The target was 2-amino-4-hydroxy-6-hydroxymethyldihydropteridine pyrophosphokinase from Ereboglobus.

Target sequence: MSGCVAYISAGSNLGDREATLRGALRALGDAADVRVDAVSVIYETDPVGGVEQPAYLNLAARLGVGRSVSPEALLGEMQRIEHAFGRRRENEVRWGPRTLDLDLLLFGDVERASETLALPHPRMWERAFVLIPLREVAEVGLLGKLDQLSMTDPSVRLFSVNTRGWGGAGGR

Starting nanobody, numbered sequentially along the chain: QVQLQESGGGLVQAGGSLRLSCAASGSDVSNFPMGWYRQAPGKQREFVAISFADWTSYAGSVKGRFTISRDNAKNTVYLQMNSLEPEDTAVYYCNVIINFKRYWGQGTQVTVSA

Predicted starting complex, target first:
Amino acid sequence: MSGCVAYISAGSNLGDREATLRGALRALGDAADVRVDAVSVIYETDPVGGVEQPAYLNLAARLGVGRSVSPEALLGEMQRIEHAFGRRRENEVRWGPRTLDLDLLLFGDVERASETLALPHPRMWERAFVLIPLREVAEVGLLGKLDQLSMTDPSVRLFSVNTRGWGGAGGR
Amino acid sequence: QVQLQESGGGLVQAGGSLRLSCAASGSDVSNFPMGWYRQAPGKQREFVAISFADWTSYAGSVKGRFTISRDNAKNTVYLQMNSLEPEDTAVYYCNVIINFKRYWGQGTQVTVSA
Repeated sequence: MSGCVAYISAGSNLGDREATLRGALRALGDAADVRVDAVSVIYETDPVGGVEQPAYLNLAARLGVGRSVSPEALLGEMQRIEHAFGRRRENEVRWGPRTLDLDLLLFGDVERASETLALPHPRMWERAFVLIPLREVAEVGLLGKLDQLSMTDPSVRLFSVNTRGWGGAGGR
Repeated sequence: QVQLQESGGGLVQAGGSLRLSCAASGSDVSNFPMGWYRQAPGKQREFVAISFADWTSYAGSVKGRFTISRDNAKNTVYLQMNSLEPEDTAVYYCNVIINFKRYWGQGTQVTVSA
């Protein structure tokens, strides 16, 4: 069985947002049998629902995932990385550990519907801050589907194009 | 403007089946994600199923019992609901996502008696 391609969304709205995203991708690239194959540019995005909070930085990434890595294993790794970034802020504010959000969007053609994992991610299709960066890293089949959707939204603005090499040279 | 009209709700005994339909008018929705949410009394509206192109996704609580499908020629999405349980009692809302906005139907009541 060959490995597969997974797609993720990453966001941060507290602290040094860009450094947090870069560190998260590095941690993913250091995980066993996970490679970061492509990273979108970085967007600054408005918080959803008009809730008072800082703007997010968002990006999408395409991952190469080895045959031994299940969608659940990858999700677990992503959650561990989220926790590690939240732990750095554990002593500051009770409600402040949400410095990093990682969402698993797609994992090959896998479908899941459990309490802890839904694939394809059911909310991705309504989220401009997901789909706009995702299009940049999508392979042909996914890109063809995304090209049929609107890819502009005033709440999503270019922030930085400097993501070359993110995920680390070592990938594995 | 897109308008969505649900039908097919009703009262059914536990273990039974219903098929909901949602016809879209005012816009061709063939290339947009469509799906179903539901809202039980006193609860927030929750995701049930979504269909886009050849992809589907389901809430864990309905996987294996509910099936979403589409007939693009009729501009219609369906929800086949099997093995219904009293916990499935809710108003079911059809929806479509156009330009990152979710549009809703008026809802159809499904009541599952023990």

All structures and shifts in binding described here came from computation, not from measurement.

The first round made the change p.Ile97Val in the binder's CDR3, where isoleucine rested against Trp125 and Glu126 in a helix of the target. Judged against the running best, at this point the starting design, p.Ile97Val conferred diminished predicted binding. The variant could not be placed on the target with confidence, so its contacts were unknown. Valine keeps the branching of isoleucine but is one carbon smaller, and it may have covered the target's tryptophan less fully.

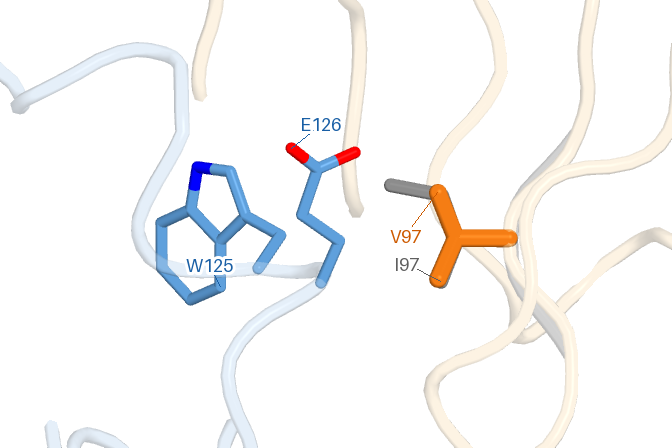
The binder change p.Ile97Val, with the old side chain in gray, the new one in orange and target residues Trp125 and Glu126 in blue. Dashes in these pictures mark polar contacts in a single prediction; a bond that most other predictions lack is treated as absent in the text.

The second round tried p.Ile97Leu, exchanging the same neighbor of the target's Trp125 and Glu126 for its isomer. In summary, p.Ile97Leu was a predicted setback. No dependable model of the complex emerged. Leucine matches isoleucine in size and is similarly hydrophobic but branches farther from the backbone, which suggested that shape mattered here.

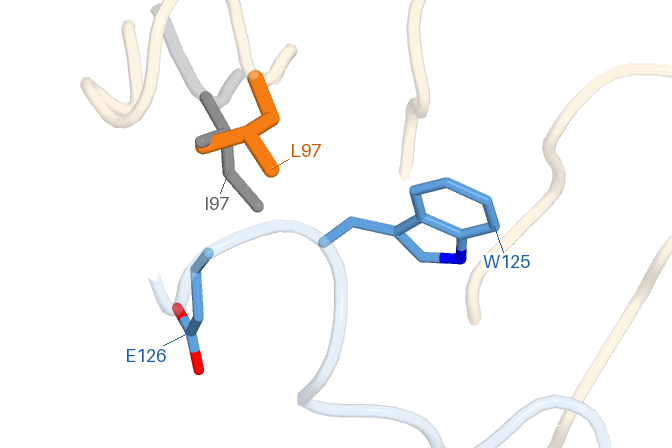
The binder change p.Ile97Leu beside target residues Trp125 and Glu126.

The third round moved to CDR2 with p.Ser57Asp. The binder's serine formed a hydrogen bond to the backbone of Pro120, in a target loop. Introducing p.Ser57Asp was expected to lower binding to the target. The bound arrangement became uncertain. A proline backbone offers only its carbonyl oxygen for hydrogen bonding, and a charged aspartate side chain, unlike a serine hydroxyl, has no hydrogen to donate to it. That mismatch was a plausible cause.

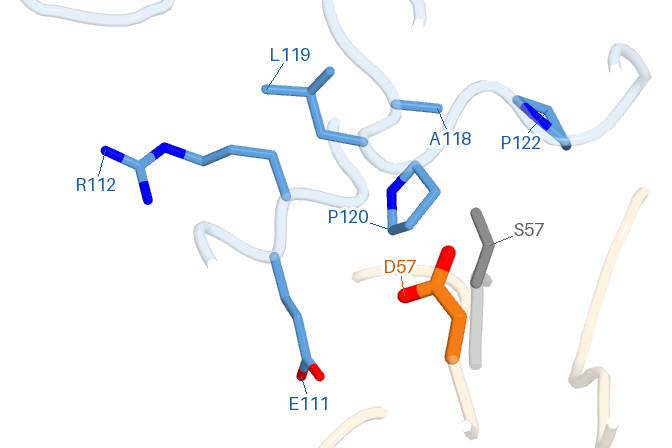
The binder change p.Ser57Asp with nearby target residues, including Glu111, Pro120 and Pro122.

In the fourth round, p.Ile97Met put an unbranched side chain where the binder's isoleucine met the target's Trp125 and Glu126. The computed affinity conferred by p.Ile97Met trailed that of the running best. The methionine's contacts could not be read reliably. It is hydrophobic but flexible, and it probably made a poorer partner for the tryptophan ring than the more rigid isoleucine.

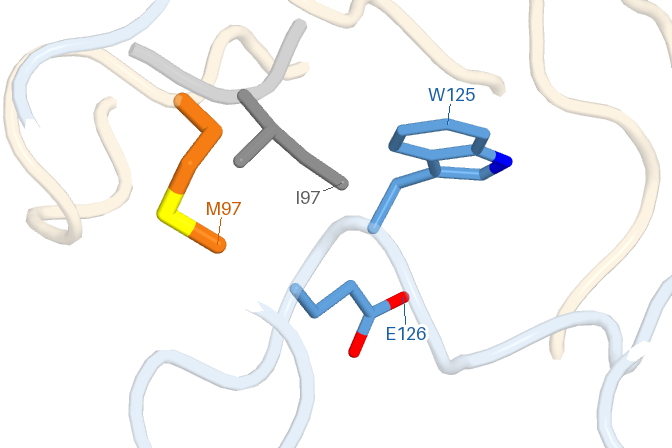
Target residues Trp125 and Glu126 next to the binder change p.Ile97Met.

The fifth round tested p.Trp55Asn in CDR2. The binder's tryptophan lay among the target's Leu106, Pro120, Trp125, Leu142 and Lys145. For the binder, the prediction was that p.Trp55Asn made it bind the target worse. The modelling gave no trustworthy placement. This patch is largely nonpolar, so a small polar amide likely supplied too little hydrophobic surface and found few partners for hydrogen bonds.

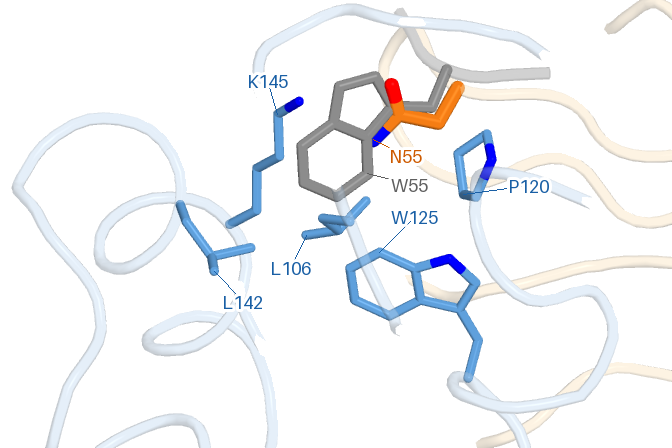
The binder change p.Trp55Asn among target residues Leu106, Pro120, Trp125, Leu142 and Lys145.

The sixth round made p.Phe100Ile in CDR3, whose phenylalanine touched the target's Arg127, Ala128, Leu131, Ser150 and Asp153. Compared with the running best, p.Phe100Ile conferred weaker modelled binding. Where the variant sat on the target was unclear. The ring had spanned helix and loop residues, and the shorter isoleucine, although also hydrophobic, may have been unable to bridge them.

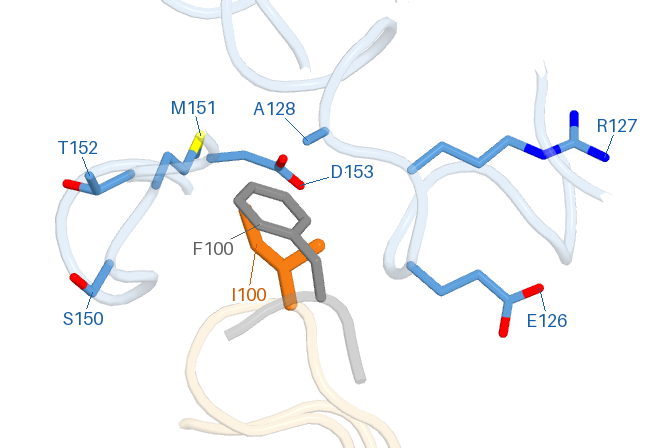
The binder change p.Phe100Ile with target residues including Arg127, Ala128, Ser150 and Asp153.

The seventh round brought p.Phe52Leu to CDR2, where the binder's ring leaned on the target's Trp125, Lys145 and Leu149. The predicted verdict on p.Phe52Leu was a setback. No contacts could be assigned with confidence. A flat phenyl ring can fit closely against a tryptophan and the hydrocarbon stem of a lysine, and leucine presumably reproduced that fit poorly.

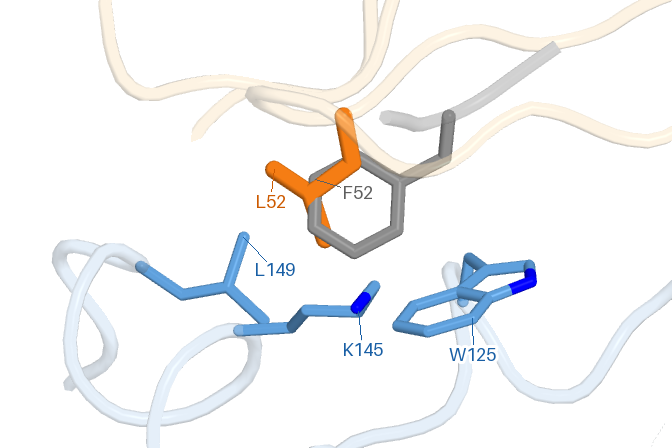
The binder change p.Phe52Leu near target residues Trp125, Lys145 and Leu149.

The eighth round tried p.Phe100Asn, placing an amide where the binder's ring met the target's Arg127, Ala128, Leu131, Ser150 and Asp153. Introducing p.Phe100Asn lowered predicted binding, and the starting design remained the running best. The complex again lacked a reliable geometry. Since a nonpolar and a polar replacement had both fallen short, the size and flat face of phenylalanine seemed to be what this site favored.

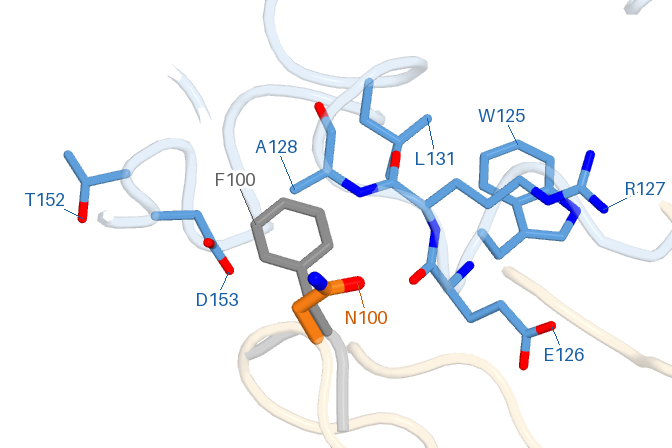
The binder change p.Phe100Asn, laid onto the earlier design's pose, with target residues including Arg127, Ala128, Leu131 and Asp153.

In the ninth round, p.Trp55Tyr gave the binder a smaller aromatic residue where tryptophan contacted the target's Leu106, Pro120, Trp125, Leu142 and Lys145. The predicted affinity conferred by p.Trp55Tyr far exceeded that of the running best, and the change was carried forward. Tyrosine kept all those partners except Lys145, while the binder's nearby Ser57 gained a contact with the target's Pro122. One reading was that tryptophan had been somewhat too bulky, and that a slimmer side chain still covered the nonpolar patch while letting CDR2 settle against the target loop.

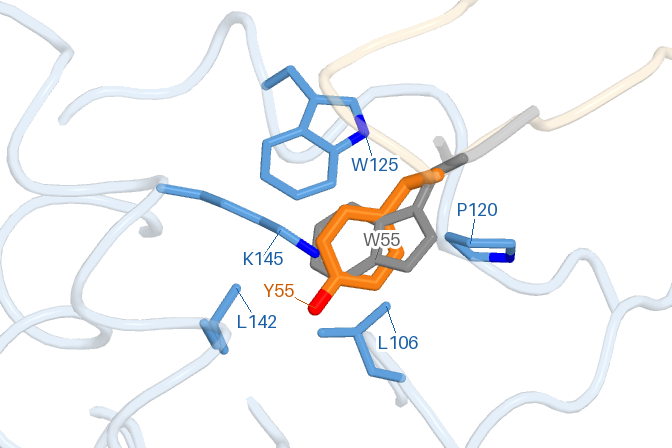
The binder change p.Trp55Tyr amid target residues Leu106, Pro120, Trp125, Leu142 and Lys145.

The tenth round added p.Phe52Tyr to the design carrying Tyr55, putting a hydroxyl on the ring that touched the target's Trp125, Lys145 and Leu149. As modelled, p.Phe52Tyr made the nanobody bind the target far worse. No convincing bound structure was found. The hydroxyl may have crowded its neighbors or been buried without a partner. Together with the leucine result, this pointed to a site closely fitted to a plain phenyl ring.

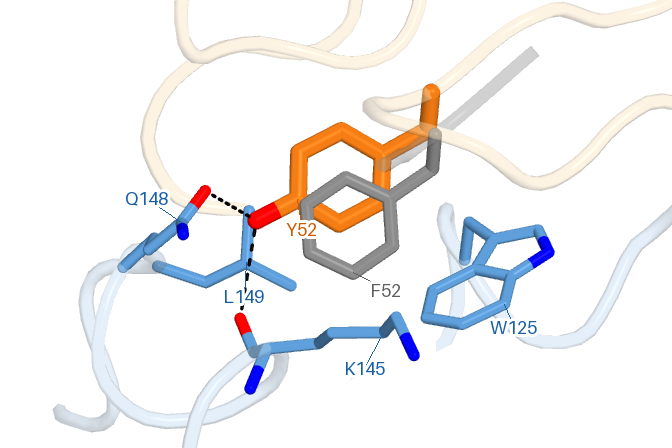
The binder change p.Phe52Tyr with target residues Trp125, Lys145, Gln148 and Leu149.

The eleventh round made p.Ser57Gly. The binder's serine now both hydrogen-bonded to the backbone of the target's Pro120 and nestled against its Pro122. Judged against the running best, p.Ser57Gly conferred greatly diminished binding in the prediction. The variant's position on the target was unresolved. Removing the side chain probably sacrificed those interactions, and glycine may also have loosened the local backbone.

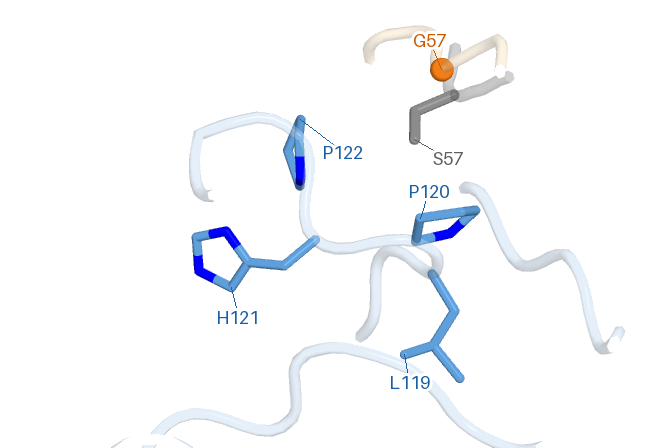
The binder change p.Ser57Gly alongside target residues Leu119, Pro120, His121 and Pro122.

The twelfth round tested p.Ser57Asn, a larger polar residue in place of the serine that engaged the target's Pro120 and Pro122. In short, p.Ser57Asn was a large computed setback. The model was too uncertain to show new contacts. Asparagine can donate a hydrogen bond, so that ability alone was apparently insufficient. With aspartate and glycine also disfavored, the position seemed to need a donor with the short reach of serine.

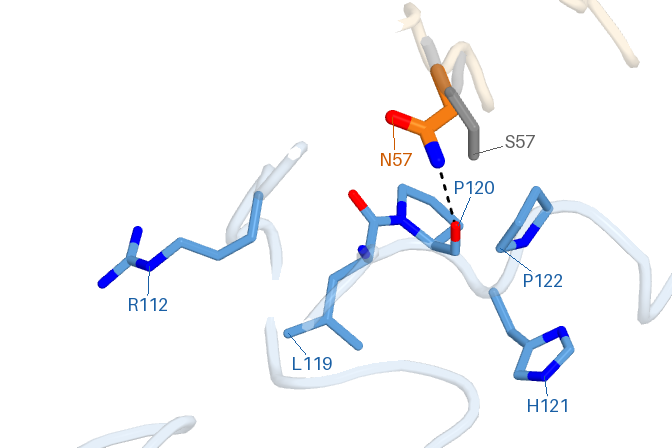
The binder change p.Ser57Asn near target residues Arg112, Leu119, Pro120, His121 and Pro122.

The thirteenth round turned to CDR1 with p.Phe32Tyr, at a binder phenylalanine that touched the target's Leu149. Introducing p.Phe32Tyr was predicted to raise binding, and Tyr32 joined Tyr55 in the running best. The new ring met the same leucine and gained no other partner, so the contacts did not explain the improvement. The hydroxyl might have suited a partly exposed position or steadied the binder's own loop.

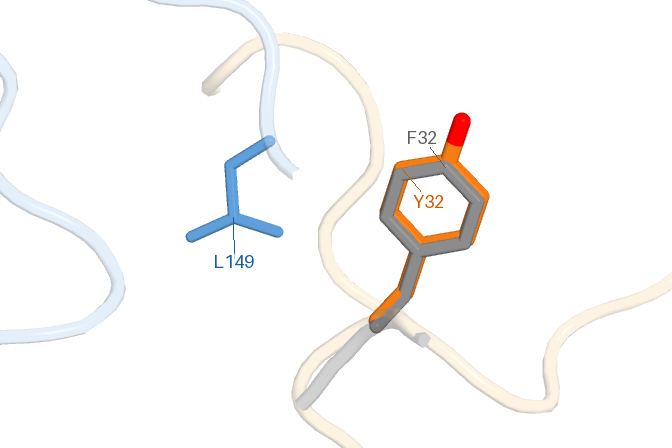
The binder change p.Phe32Tyr beside target residue Leu149.

The fourteenth round made p.Tyr55Leu in CDR2, replacing the ring that lay against the target's Leu106, Pro120, Trp125 and Leu142. The modelled affinity conferred by p.Tyr55Leu exceeded that of the running best, and leucine was kept. On the target, it still touched Pro120 and Trp125, gave up Leu106 and Leu142, and reached Lys145. Elsewhere, the binder's Asn99 lost its contact with the target's Ser150. Broader contact was therefore no guarantee of a better prediction. Position 55 appeared to favor a compact hydrophobic side chain, which would also explain why asparagine, similar in size but polar, had fared poorly.

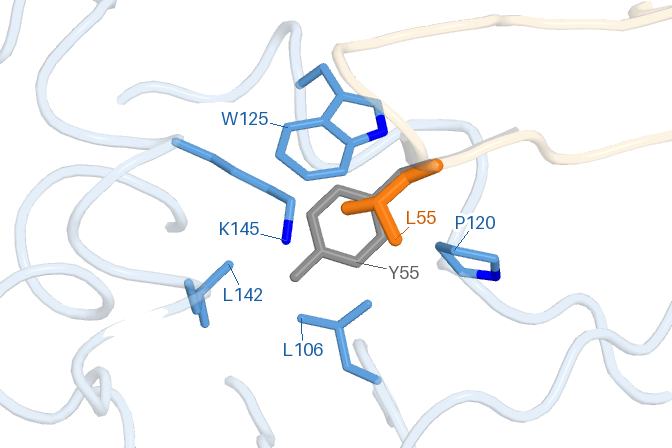
The binder change p.Tyr55Leu among target residues Leu106, Pro120, Trp125, Leu142 and Lys145.

The fifteenth round tried p.Ile97Tyr, placing an aromatic ring where the CDR3 isoleucine adjoined the target's Trp125 and Glu126. By prediction, p.Ile97Tyr made the nanobody bind the target far worse. It yielded no credible complex to inspect. Tyrosine was probably too large for the space, and since valine, leucine and methionine had also lost ground, the particular shape of isoleucine seemed important.

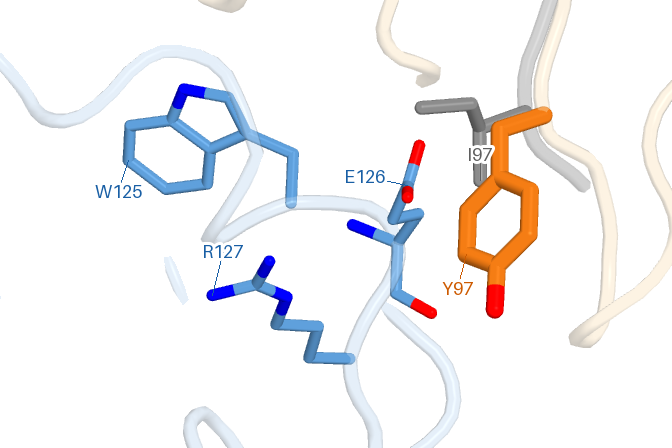
The binder change p.Ile97Tyr, superimposed on the earlier design's pose, with target residues Trp125, Glu126 and Arg127.

The best design overall came from the fourteenth round. It differed from the starting nanobody by p.Phe32Tyr + p.Trp55Leu and was predicted to bind far better, with a confidently modelled interface.

Final sequence: QVQLQESGGGLVQAGGSLRLSCAASGSDVSNYPMGWYRQAPGKQREFVAISFADLTSYAGSVKGRFTISRDNAKNTVYLQMNSLEPEDTAVYYCNVIINFKRYWGQGTQVTVSA

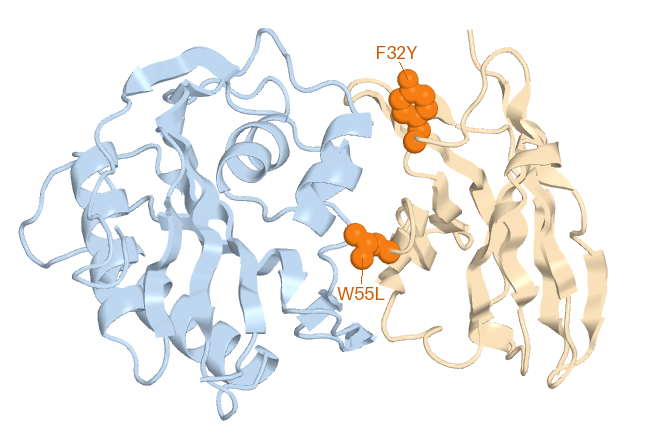
The whole final complex, with the target in pale blue, the binder in pale orange and the side chains from p.Phe32Tyr + p.Trp55Leu as orange spheres.

Taken together, the predictions favored a binder that surrounded the target's Trp125 with closely fitting nonpolar side chains, supplied here by Pro33, Ile50, Phe52, Leu55 and Ile97. Next to this cluster, the binder's Phe100 lay against the target's Arg127, Ala128, Leu131, Ile132, Ser150 and Asp153. The target loop bearing Pro120 and Pro122 was held by the binder's Ser57, Leu55 and framework residue Phe47.

Polar contacts completed the final model. The binder's Asp54, Lys63 and Arg102 formed salt bridges with the target's Lys145, Glu111 and Glu126, respectively, and the binder's Thr56 hydrogen-bonded to that same Glu111. Arg102 also sat near the like charge of the target's Arg123. None of these binder positions was varied, so their individual worth remained untested.

For a binder against this surface, the predictions favored a compact hydrophobic residue at position 55, with leucine ahead of tyrosine and tyrosine well ahead of tryptophan, along with tyrosine over phenylalanine at position 32. They favored keeping phenylalanine at 52 and 100, isoleucine at 97 and the small hydroxyl of serine at 57. They argued against polar amides at 55 or 100, aliphatic substitutes for the rings at 52 or 100, an added hydroxyl at 52, enlarging or removing the side chain at 57, and even conservative reshaping at 97.